The target was Transposase IS3/IS911 from unclassified Holosporaceae.

Target sequence: MTKSNIKKKPHTAAYKFKVALAALKGDKTISQLCQEYAVVSSQIYKWKAALLEHGSEVFKNACTTQDPNKEIEALHATIGRLKVENDFLSKVLGK

Starting antibody Fv, with VH and VL each numbered sequentially: VH: QVQLQESGPGLVAPSQSLSITCTVSGFSLTFFAVNWVRQPPGKGLEWLGMIRTSGSPAYNSALKSRLSISKDNSKSQVFLKMNSLHTDDTARYYCARIDYLAFAYWGQGTTVTVSS VL: DIVLTQSPASLSASVGETVTITCRASGNVNKILAWYQQKQGKSPQLLVYYADKLLDGVPSRFSGSGSGTQYSLKINSLQPDDFGSYYCQHHWDLPPTFGGGTKLEIK

The predicted pose of the binder on its target:
């Protein structure tokens, strides 16, 4: 049973990212984005603001532990995230 | 840094066509839509249309029959064409880009006078 | 189309006064409303977005408020540099539309 009469699932990080990117492009109105993604304008504003404020953090060095195995795992995760963001940034910067 | 700059003919005769070029820098037309806005002398602002990242345009319905918006991504240029000009089309023409859910970046505008 | 009715159309005020400009929308714009300042002969400059968020670098004496169909721009302690025209604008639906403008003249 859901907690309320609302039948929406939680928004994943990937979903929030997709919505924020769509808002950045400017191709669609905010009302169109709300309808397409089943979200409200305050969510679009919040997610876009978060992307613009914190998006550069994906380029920070993730290796801060003394445990070599944890360090290796963190590097692999960081490499995966950087690959996704690099592909996005290359597209945005016209590459 | 994001910049937009309009270039147009200045003076055009009635019934002729207007062509304006918006040259952009600091961002890619493949990722950001561009909008056109005009302002008659001493009057308010009117949205004319936009070109989406896909190349699909949208137009102000009152002007749609006379407007054409296109772009060349490789040249970083957006084009506005308006046919069948009237003296009422005398205005300063701007291109603009969204940020912050609002038009955050504007060109300096180019003035077009429609007069015989 | 959503029509934005801006008032007053013109306004004269002295330095140091507080002024309020209103923008009424014919339909709900869900805070997707911006305010612009335009100096004579210049491009519009964004002041406020999302109804009440001030763009970086805009003096804190400017503030926006509102929701639904009713919005306002307030300028506290008016300065000579605040002379010009002010426009509200929504981007909730196509077409985006602008208010008719408010010309602010400083005495």
């Amino acid at each position: 049973m859901t907690k309320s009469n609302i039948k929406k699932k939680p928004h994943t990080a990937a979903y929030k990212f997709k919505v924020a990117l769509a808002a950045l492009k400017g191709d669609k109105t905010i009302s169109q984005l709300c309808q397409e993604y089943a979200v409200v304008s305050s969510q679009i504003y919040k997610w876009k603001a978060a992307l613009l404020e914190h998006g550069s953090e994906v380029f920070k060095n993730a290796c801060t532990t003394q445990d070599p195995n944890k360090e290796i795992e963190a590097l692999h995760a960081t490499i995966g995230r950087l690959k996704v963001e690099n592909d996005f940034l290359s597209k945005v910067l016209g590459k | 840094q994001v910049q937009l700059q309009e270039s147009g003919p200045g003076l055009v005769a009635p019934s002729q066509s207007l062509s304006i070029t918006c040259t952009v820098s600091g961002f890619s037309l493949t990722f950001f839509a561009v909008n056109w806005v005009r302002q008659p002398p001493g009057k308010g602002l009117e949205w004319l249309g936009m070109i989406r990242t896909s190349g699909s345009p949208a137009y102000n319905s009152a002007l749609k029959s006379r407007l054409s918006i296109s772009k060349d991504n490789s040249k970083s240029q957006v084009f506005l064409k308006m046919n069948s000009l009237h003296t009422d089309d005398t205005a300063r023409y701007y291109c603009a880009r969204i940020d912050y859910l609002a038009f955050a970046y504007w060109g300096q505008g180019t003035t077009v006078t429609v007069s015989s | 189309d959503i029509v934005l009715t801006q008032s007053p159309a013109s306004l004269s005020a002295s330095v140091g006064e507080t002024v309020t400009i209103t923008c009424r929308a014919s339909g709900n714009v869900n805070k997707i409303l911006a305010w612009y300042q335009q100096k004579q002969g210049k491009s519009p400059q964004l002041l406020v977005y999302y109804a009440d968020k001030l763009l970086d670098g805009v003096p804190s004496r400017f503030s926006g408020s509102g929701s639904g169909t009713q919005y306002s721009l307030k300028i506290n302690s008016l300065q000579p540099d605040d002379f010009g025209s002010y426009y509200c604008q929504h981007h909730w639906d196509l077409p985006p539309t602008f208010g008719g403008g408010t010309k602010l003249e400083i005495k």

All structures and effects on binding described here were computed, with each outcome judged from a predicted interface rather than measured.

## Design 1: VH 52 and 53, VL 93

VH Arg52Lys/Thr53His with VL Asp93Glu left predicted binding about the same, so the starting Fv remained the parent sequence. In CDR-H2, Lys52 still lay against target Asp27 but lacked the arginine's hydrogen bond to its backbone. VH His53 preserved the threonine's hydrogen bonds to target Asp27 and also reached Lys25, while VH Phe31 gained contact with target Leu21 and Leu24. In CDR-L3, Glu93 lost the aspartate's hydrogen bond to target Ser31. These gains and losses may have offset one another.

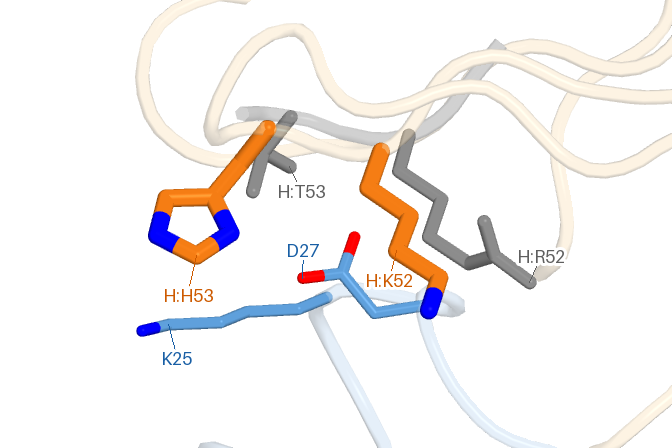
VH Arg52Lys/Thr53His, with old side chains in gray, new ones in orange, and target Lys25 and Asp27 in blue. Here and below, any dashes link polar atoms that lie close in one sampled model; the text follows the consensus of the predictions, so the two can differ.

## Design 2: VH 52

VH Arg52Trp was computed to be strongly unfavorable. Arginine had rested against target Asp27 and hydrogen-bonded to its backbone, whereas the variant could not be placed reliably on the target. A rigid, neutral indole probably suited this acidic loop position less well than a flexible, positively charged side chain.

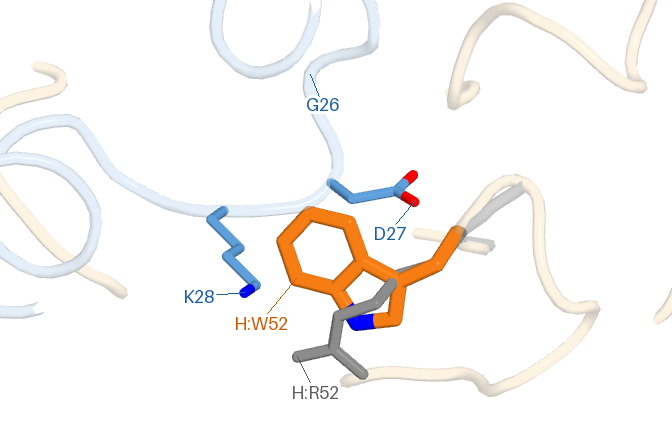
VH Arg52Trp overlaid on the parent pose, beside target Gly26, Asp27 and Lys28.

## Design 3: VL 30, 49 and 50

With VL Asn30Leu/Tyr49His/Tyr50Ser, predicted binding was much weaker. In the parent sequence, the backbone of Asn30 in CDR-L1 hydrogen-bonded to target Ser41. Tyr50 in CDR-L2 lay against target Tyr45, which the VL framework residue Tyr49 only grazed. The variant gave no dependable binding geometry. Loss of aromatic packing was a plausible cause, but the effects of the three changes could not be separated.

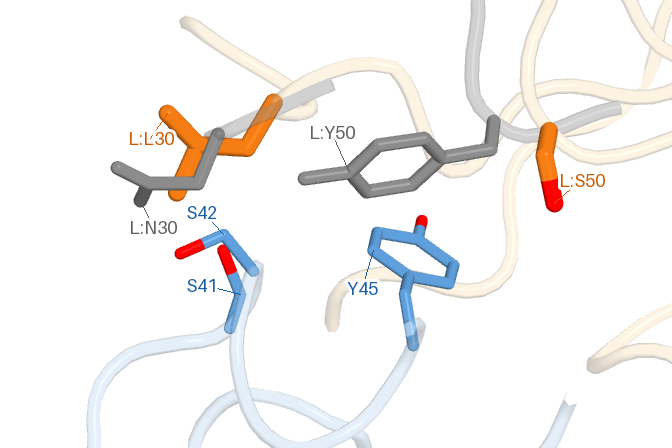
VL Asn30Leu/Tyr50Ser with target Ser41, Ser42 and Tyr45.

## Design 4: VH 33, 53 and 100

VH Ala33Asp/Thr53His/Tyr100Gln greatly weakened predicted binding and left the arrangement of the complex uncertain. Ala33 in CDR-H1 had sat against target Gly26, with a main-chain hydrogen bond to the backbone of target Lys25. VH Thr53 had bonded to target Asp27, and Tyr100 in CDR-H3 had only brushed target Lys48. Because VH His53 was tolerated in design 1, suspicion fell more on the other changes, particularly the new negative charge near target Asp27, though neither was tested alone.

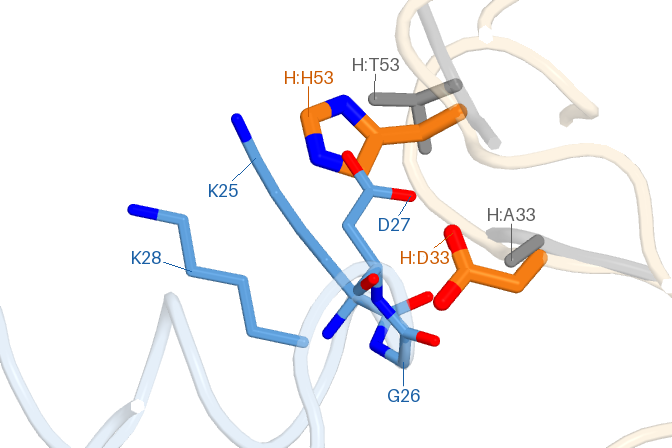
VH Ala33Asp/Thr53His overlaid on the parent pose, with target Lys25, Gly26, Asp27 and Lys28.

## Design 5: VH 53

Predicted binding was far weaker after VH Thr53Tyr. Threonine had hydrogen-bonded to target Asp27 through both backbone and side chain, and no trustworthy pose emerged for tyrosine. Histidine had fitted here in design 1, so a ring as such seemed acceptable. More likely, tyrosine held its hydroxyl too far out to meet the carboxylate.

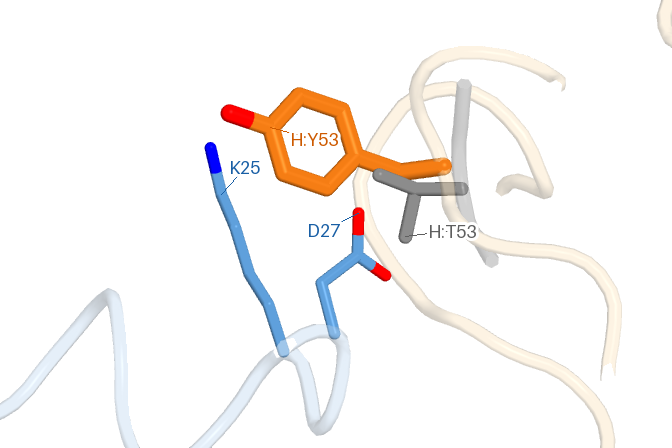
VH Thr53Tyr beside target Lys25 and Asp27.

## Design 6: VL 53

The change VL Lys53Phe was computed to be unfavorable. This CDR-L2 lysine had leaned on target Tyr45, a pairing in which both its aliphatic stem and its charge can suit an aromatic ring. Phenylalanine can also pack against tyrosine, but the modelled complex was too uncertain to show why it fared worse.

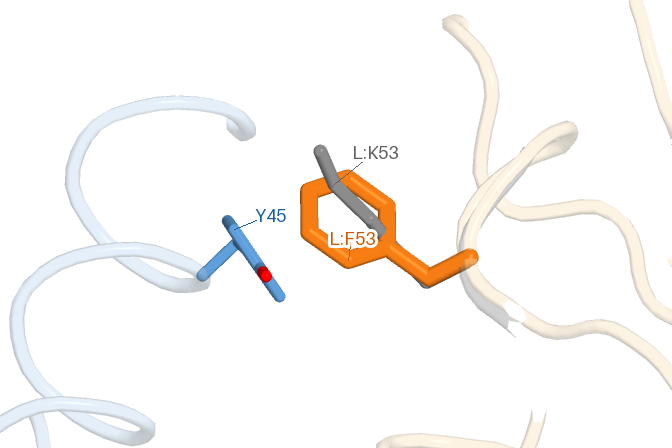
VL Lys53Phe superimposed on the parent pose, next to target Tyr45.

## Design 7: VH 33

VH Ala33Phe made predicted binding much weaker, and the Fv had no well-defined placement. Alanine had fitted against target Gly26 while its backbone bonded to that of target Lys25. Such a close approach probably left little room for a larger side chain, a reading also consistent with the aspartate in design 4.

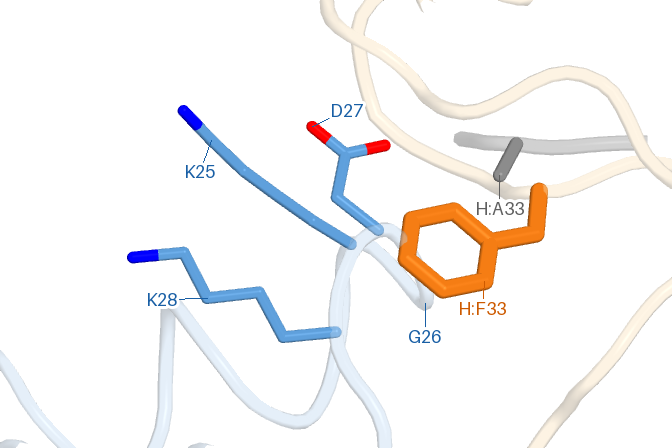
VH Ala33Phe overlaid on the parent pose, near target Lys25, Gly26, Asp27 and Lys28.

## Design 8: VH 53

VH Thr53Ser was computed to be favorable, and this design became the parent sequence. Serine retained the backbone and side-chain hydrogen bonds to target Asp27 while giving up the threonine's packing against it. The pose shifted, and VH Phe31 came to rest on target Leu21 and Leu24. Removing the methyl group while keeping the hydroxyl may have let the Fv settle against this hydrophobic patch without sacrificing polar contacts.

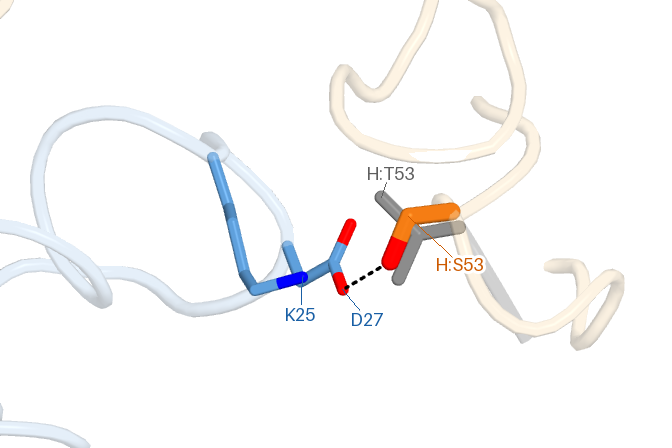
VH Thr53Ser with target Lys25 and Asp27, the previous binder overlaid on the new pose.

## Design 9: VH 52

For VH Arg52Tyr, predicted binding was far weaker than for the new parent sequence. The change removed the arginine that had packed against target Asp27 and bonded to its backbone, and no reliable pose was obtained. Together with the tryptophan and lysine results, this suggested a preference for a long, basic side chain over an aromatic one.

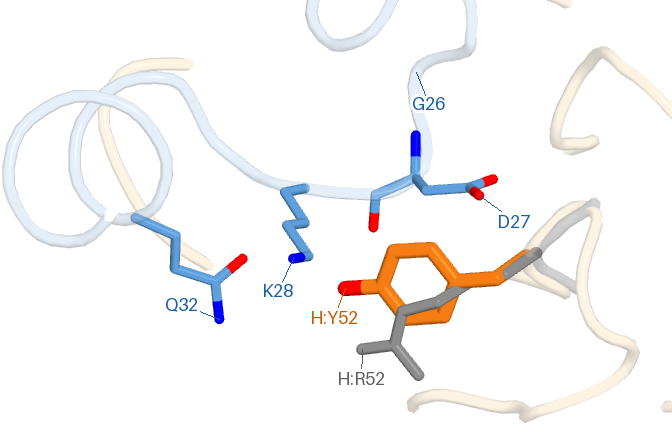
VH Arg52Tyr superimposed on the parent pose, with target Gly26, Asp27, Lys28 and Gln32.

## Design 10: VL 30

Predicted binding was stronger with VL Asn30Asp, which joined VH Ser53 in the parent sequence. Asparagine had bonded to target Ser41 only through its backbone. Aspartate kept that bond and added one from its side chain, plausibly because a carboxylate is a better acceptor for the serine hydroxyl than an amide. The backbone of VL Trp92 also regained a hydrogen bond to target Thr29 seen in the starting complex.

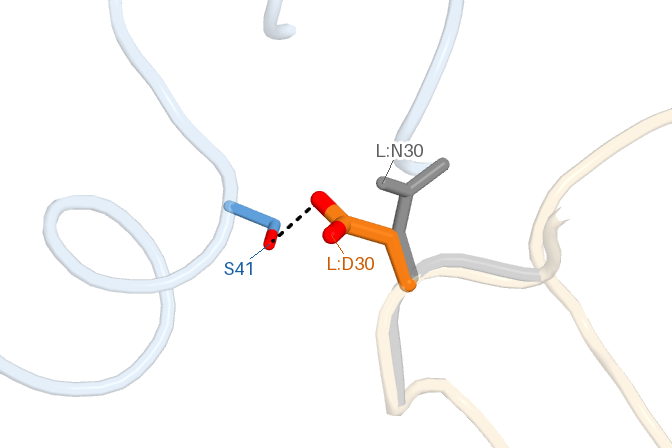
VL Asn30Asp beside target Ser41, the previous binder overlaid on the new pose.

## Design 11: VL 94

VL Leu94Gln was computed to be roughly neutral and was not retained. Glutamine lay against target Thr29 as leucine had, suggesting that this CDR-L3 contact did not require a purely hydrophobic side chain. VL Ile32 picked up contact with target Ser41, and the main chains of VL His91 and target Ile30 formed a hydrogen bond, but these additions brought no clear benefit.

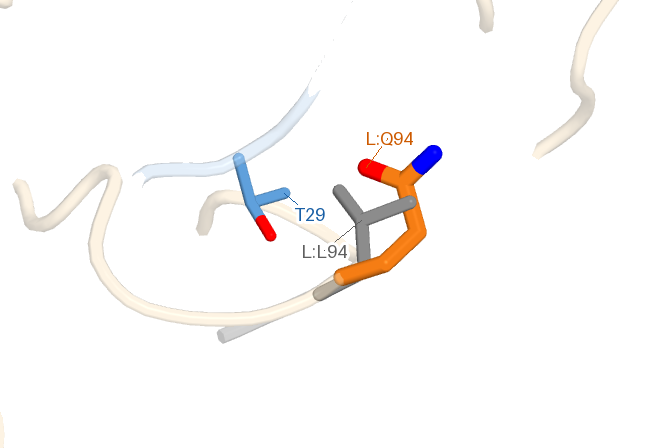
VL Leu94Gln next to target Thr29.

## Design 12: VH 53

VH Ser53Asn was computed to be highly unfavorable. Asparagine touched target Asp27 and maintained the backbone hydrogen bond, but the side-chain bond made by serine disappeared. Threonine, histidine and serine had all supplied that bond, so the position appeared to need a correctly placed donor, with polarity alone being insufficient.

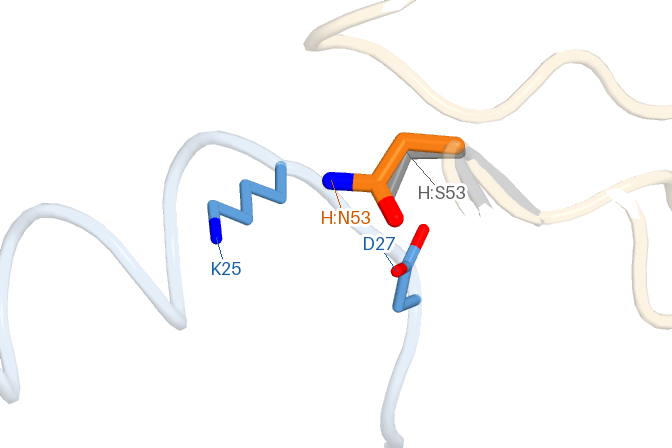
VH Ser53Asn with target Lys25 and Asp27.

## Design 13: VH 53 and 101, VL 53

Combining VH Ser53Ala/Leu101Asn with VL Lys53Gly gave weaker predicted binding. VH Ala53 bonded to target Asp27 through its backbone only. In CDR-H3, Leu101 had contacted target Ile30, Tyr45 and Lys48, whereas asparagine packed only against Ile30 and hydrogen-bonded to Lys48. VL Gly53 lost the lysine's contact with target Tyr45.

Elsewhere, the salt bridge from VH Asp99 to target Lys48 and the bond from VL Trp92 to target Thr29 disappeared. A new backbone bond from VH Ser54 to target Asp27 and packing of VL Tyr49 against target Tyr45 apparently did not compensate. No single change could be assigned the blame.

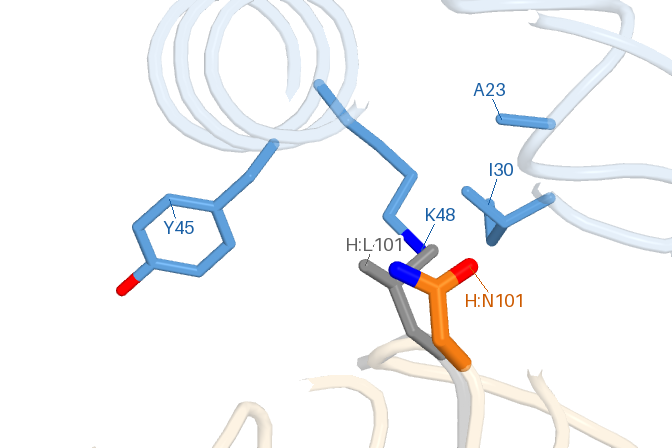
VH Leu101Asn among target Ala23, Ile30, Tyr45 and Lys48.

## Design 14: VL 92

VL Trp92Leu weakened predicted binding. The backbone hydrogen bonds from this CDR-L3 position to target Thr29 and Ser31 survived, but the tryptophan's packing against target Ile30, Ser31 and Cys34 did not. Leucine probably lacked the broad, flat face needed to lie along this stretch of helix.

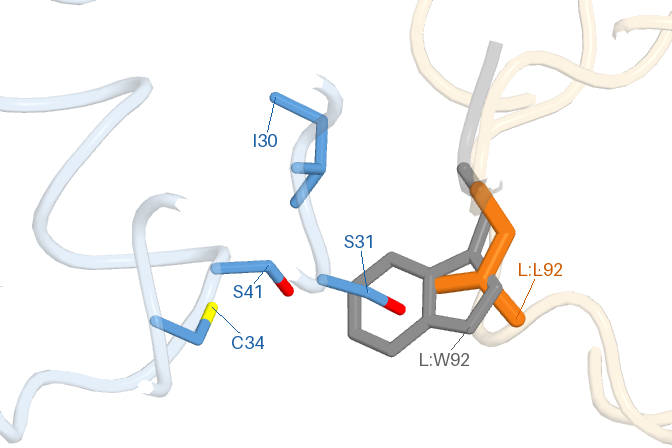
VL Trp92Leu with target Ile30, Ser31, Cys34 and Ser41.

## Design 15: VH 100 and 101, VL 93

VH Tyr100Pro/Leu101Phe with VL Asp93Glu gave stronger predicted binding, and all three changes entered the parent sequence. Where VH Tyr100 had merely grazed target Lys48, proline packed against Ala23, Leu24 and Lys48. VH Phe101 kept the leucine's contacts with target Ile30, Tyr45 and Lys48 and extended to Ile44. VL Glu93 gave up the hydrogen bond to target Ser31, while VL Tyr50 gained one to target Ser41. Fuller hydrophobic packing by CDR-H3 was a reasonable explanation, although none of the changes was isolated.

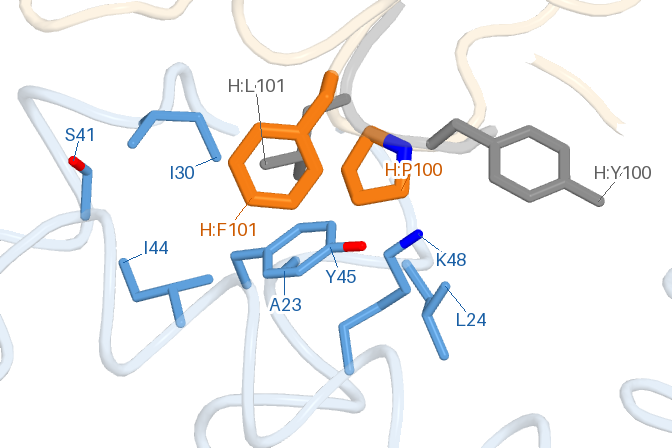
VH Tyr100Pro/Leu101Phe with target Ala23, Leu24, Ile30, Ile44, Tyr45 and Lys48, the previous binder overlaid on the new pose.

## Design 16: VL 93

Predicted binding was essentially unchanged by VL Glu93Asn, so the parent sequence kept glutamate. Both residues made only glancing contact with target Thr29 and Ser31, suggesting that charge mattered little here. VH Pro100 lost its packing against target Ala23 and Leu24 without evident cost, which cautioned against crediting those contacts for the previous result.

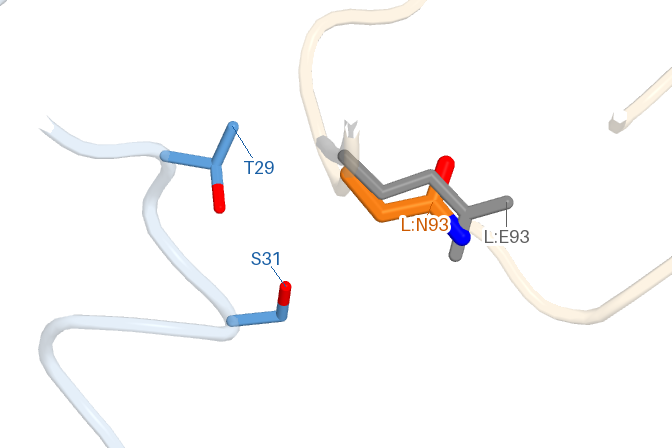
VL Glu93Asn near target Thr29 and Ser31.

## Design 17: VL 92

VL Trp92Tyr was computed to be about neutral and was not carried forward. Tyrosine retained backbone hydrogen bonding to target Thr29 and Ser31 and still lay against Ser31, though no longer against Ile30 or Cys34. Compared with leucine in design 14, this suggested that an aromatic face over target Ser31 mattered more than the full reach of tryptophan.

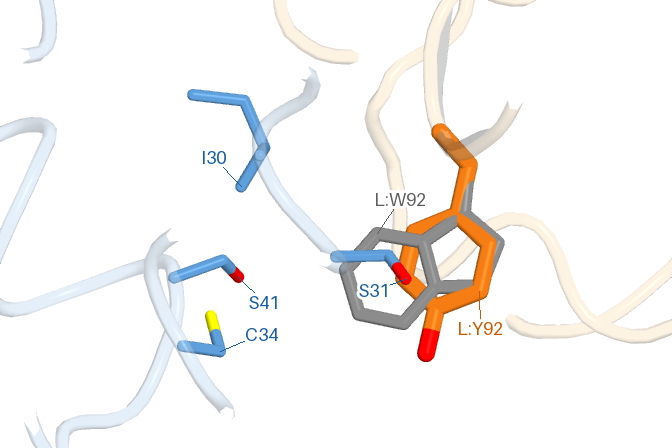
VL Trp92Tyr with target Ile30, Ser31, Cys34 and Ser41.

## Final sequence and target preferences

Design 15 was the best overall, carrying VH Thr53Ser/Tyr100Pro/Leu101Phe and VL Asn30Asp/Asp93Glu. Its predicted binding was much stronger than that of the starting Fv, and its interface was modelled with moderate confidence.

Final sequence: VH: QVQLQESGPGLVAPSQSLSITCTVSGFSLTFFAVNWVRQPPGKGLEWLGMIRSSGSPAYNSALKSRLSISKDNSKSQVFLKMNSLHTDDTARYYCARIDPFAFAYWGQGTTVTVSS VL: DIVLTQSPASLSASVGETVTITCRASGNVDKILAWYQQKQGKSPQLLVYYADKLLDGVPSRFSGSGSGTQYSLKINSLQPDDFGSYYCQHHWELPPTFGGGTKLEIK

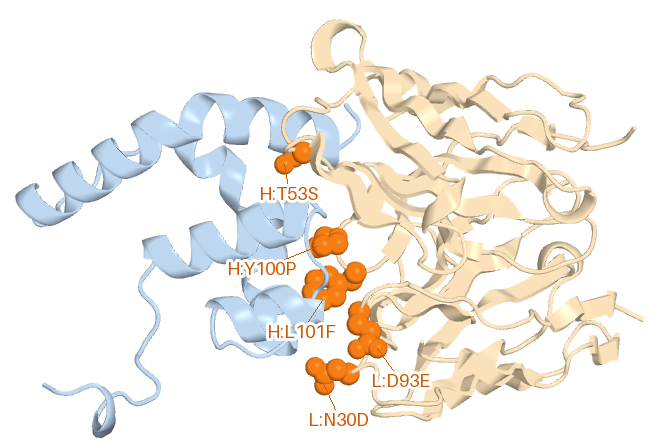
The whole final complex, with the target in pale blue, the binder in pale orange and the side chains that differ from the start as orange spheres.

Around target Lys25 to Asp27, the predictions favored a close, precise fit: a small alanine at VH 33, a flexible basic residue such as arginine at VH 52, and a compact hydrogen-bond donor, preferably serine, at VH 53. Beside these, VH Phe31 and Phe32 covered target Leu24. On the surface formed by target Ile30, Ile44, Tyr45 and Lys48, the favored combination had phenylalanine at VH 101 next to proline at VH 100, with VL Tyr50 and Lys53 also against target Tyr45. The predictions further favored aspartate at VL 30 as an acceptor for target Ser41, and tryptophan or tyrosine at VL 92 over target Ser31. VL 93 and 94 tolerated the polar replacements tried.

The changes to avoid, according to the predictions, were added bulk at VH 33, aromatics at VH 52, tyrosine or asparagine at VH 53, phenylalanine at VL 53 and loss of the ring at VL 92. Combinations that shortened the side chains packed around target Tyr45 were also computed to be unfavorable.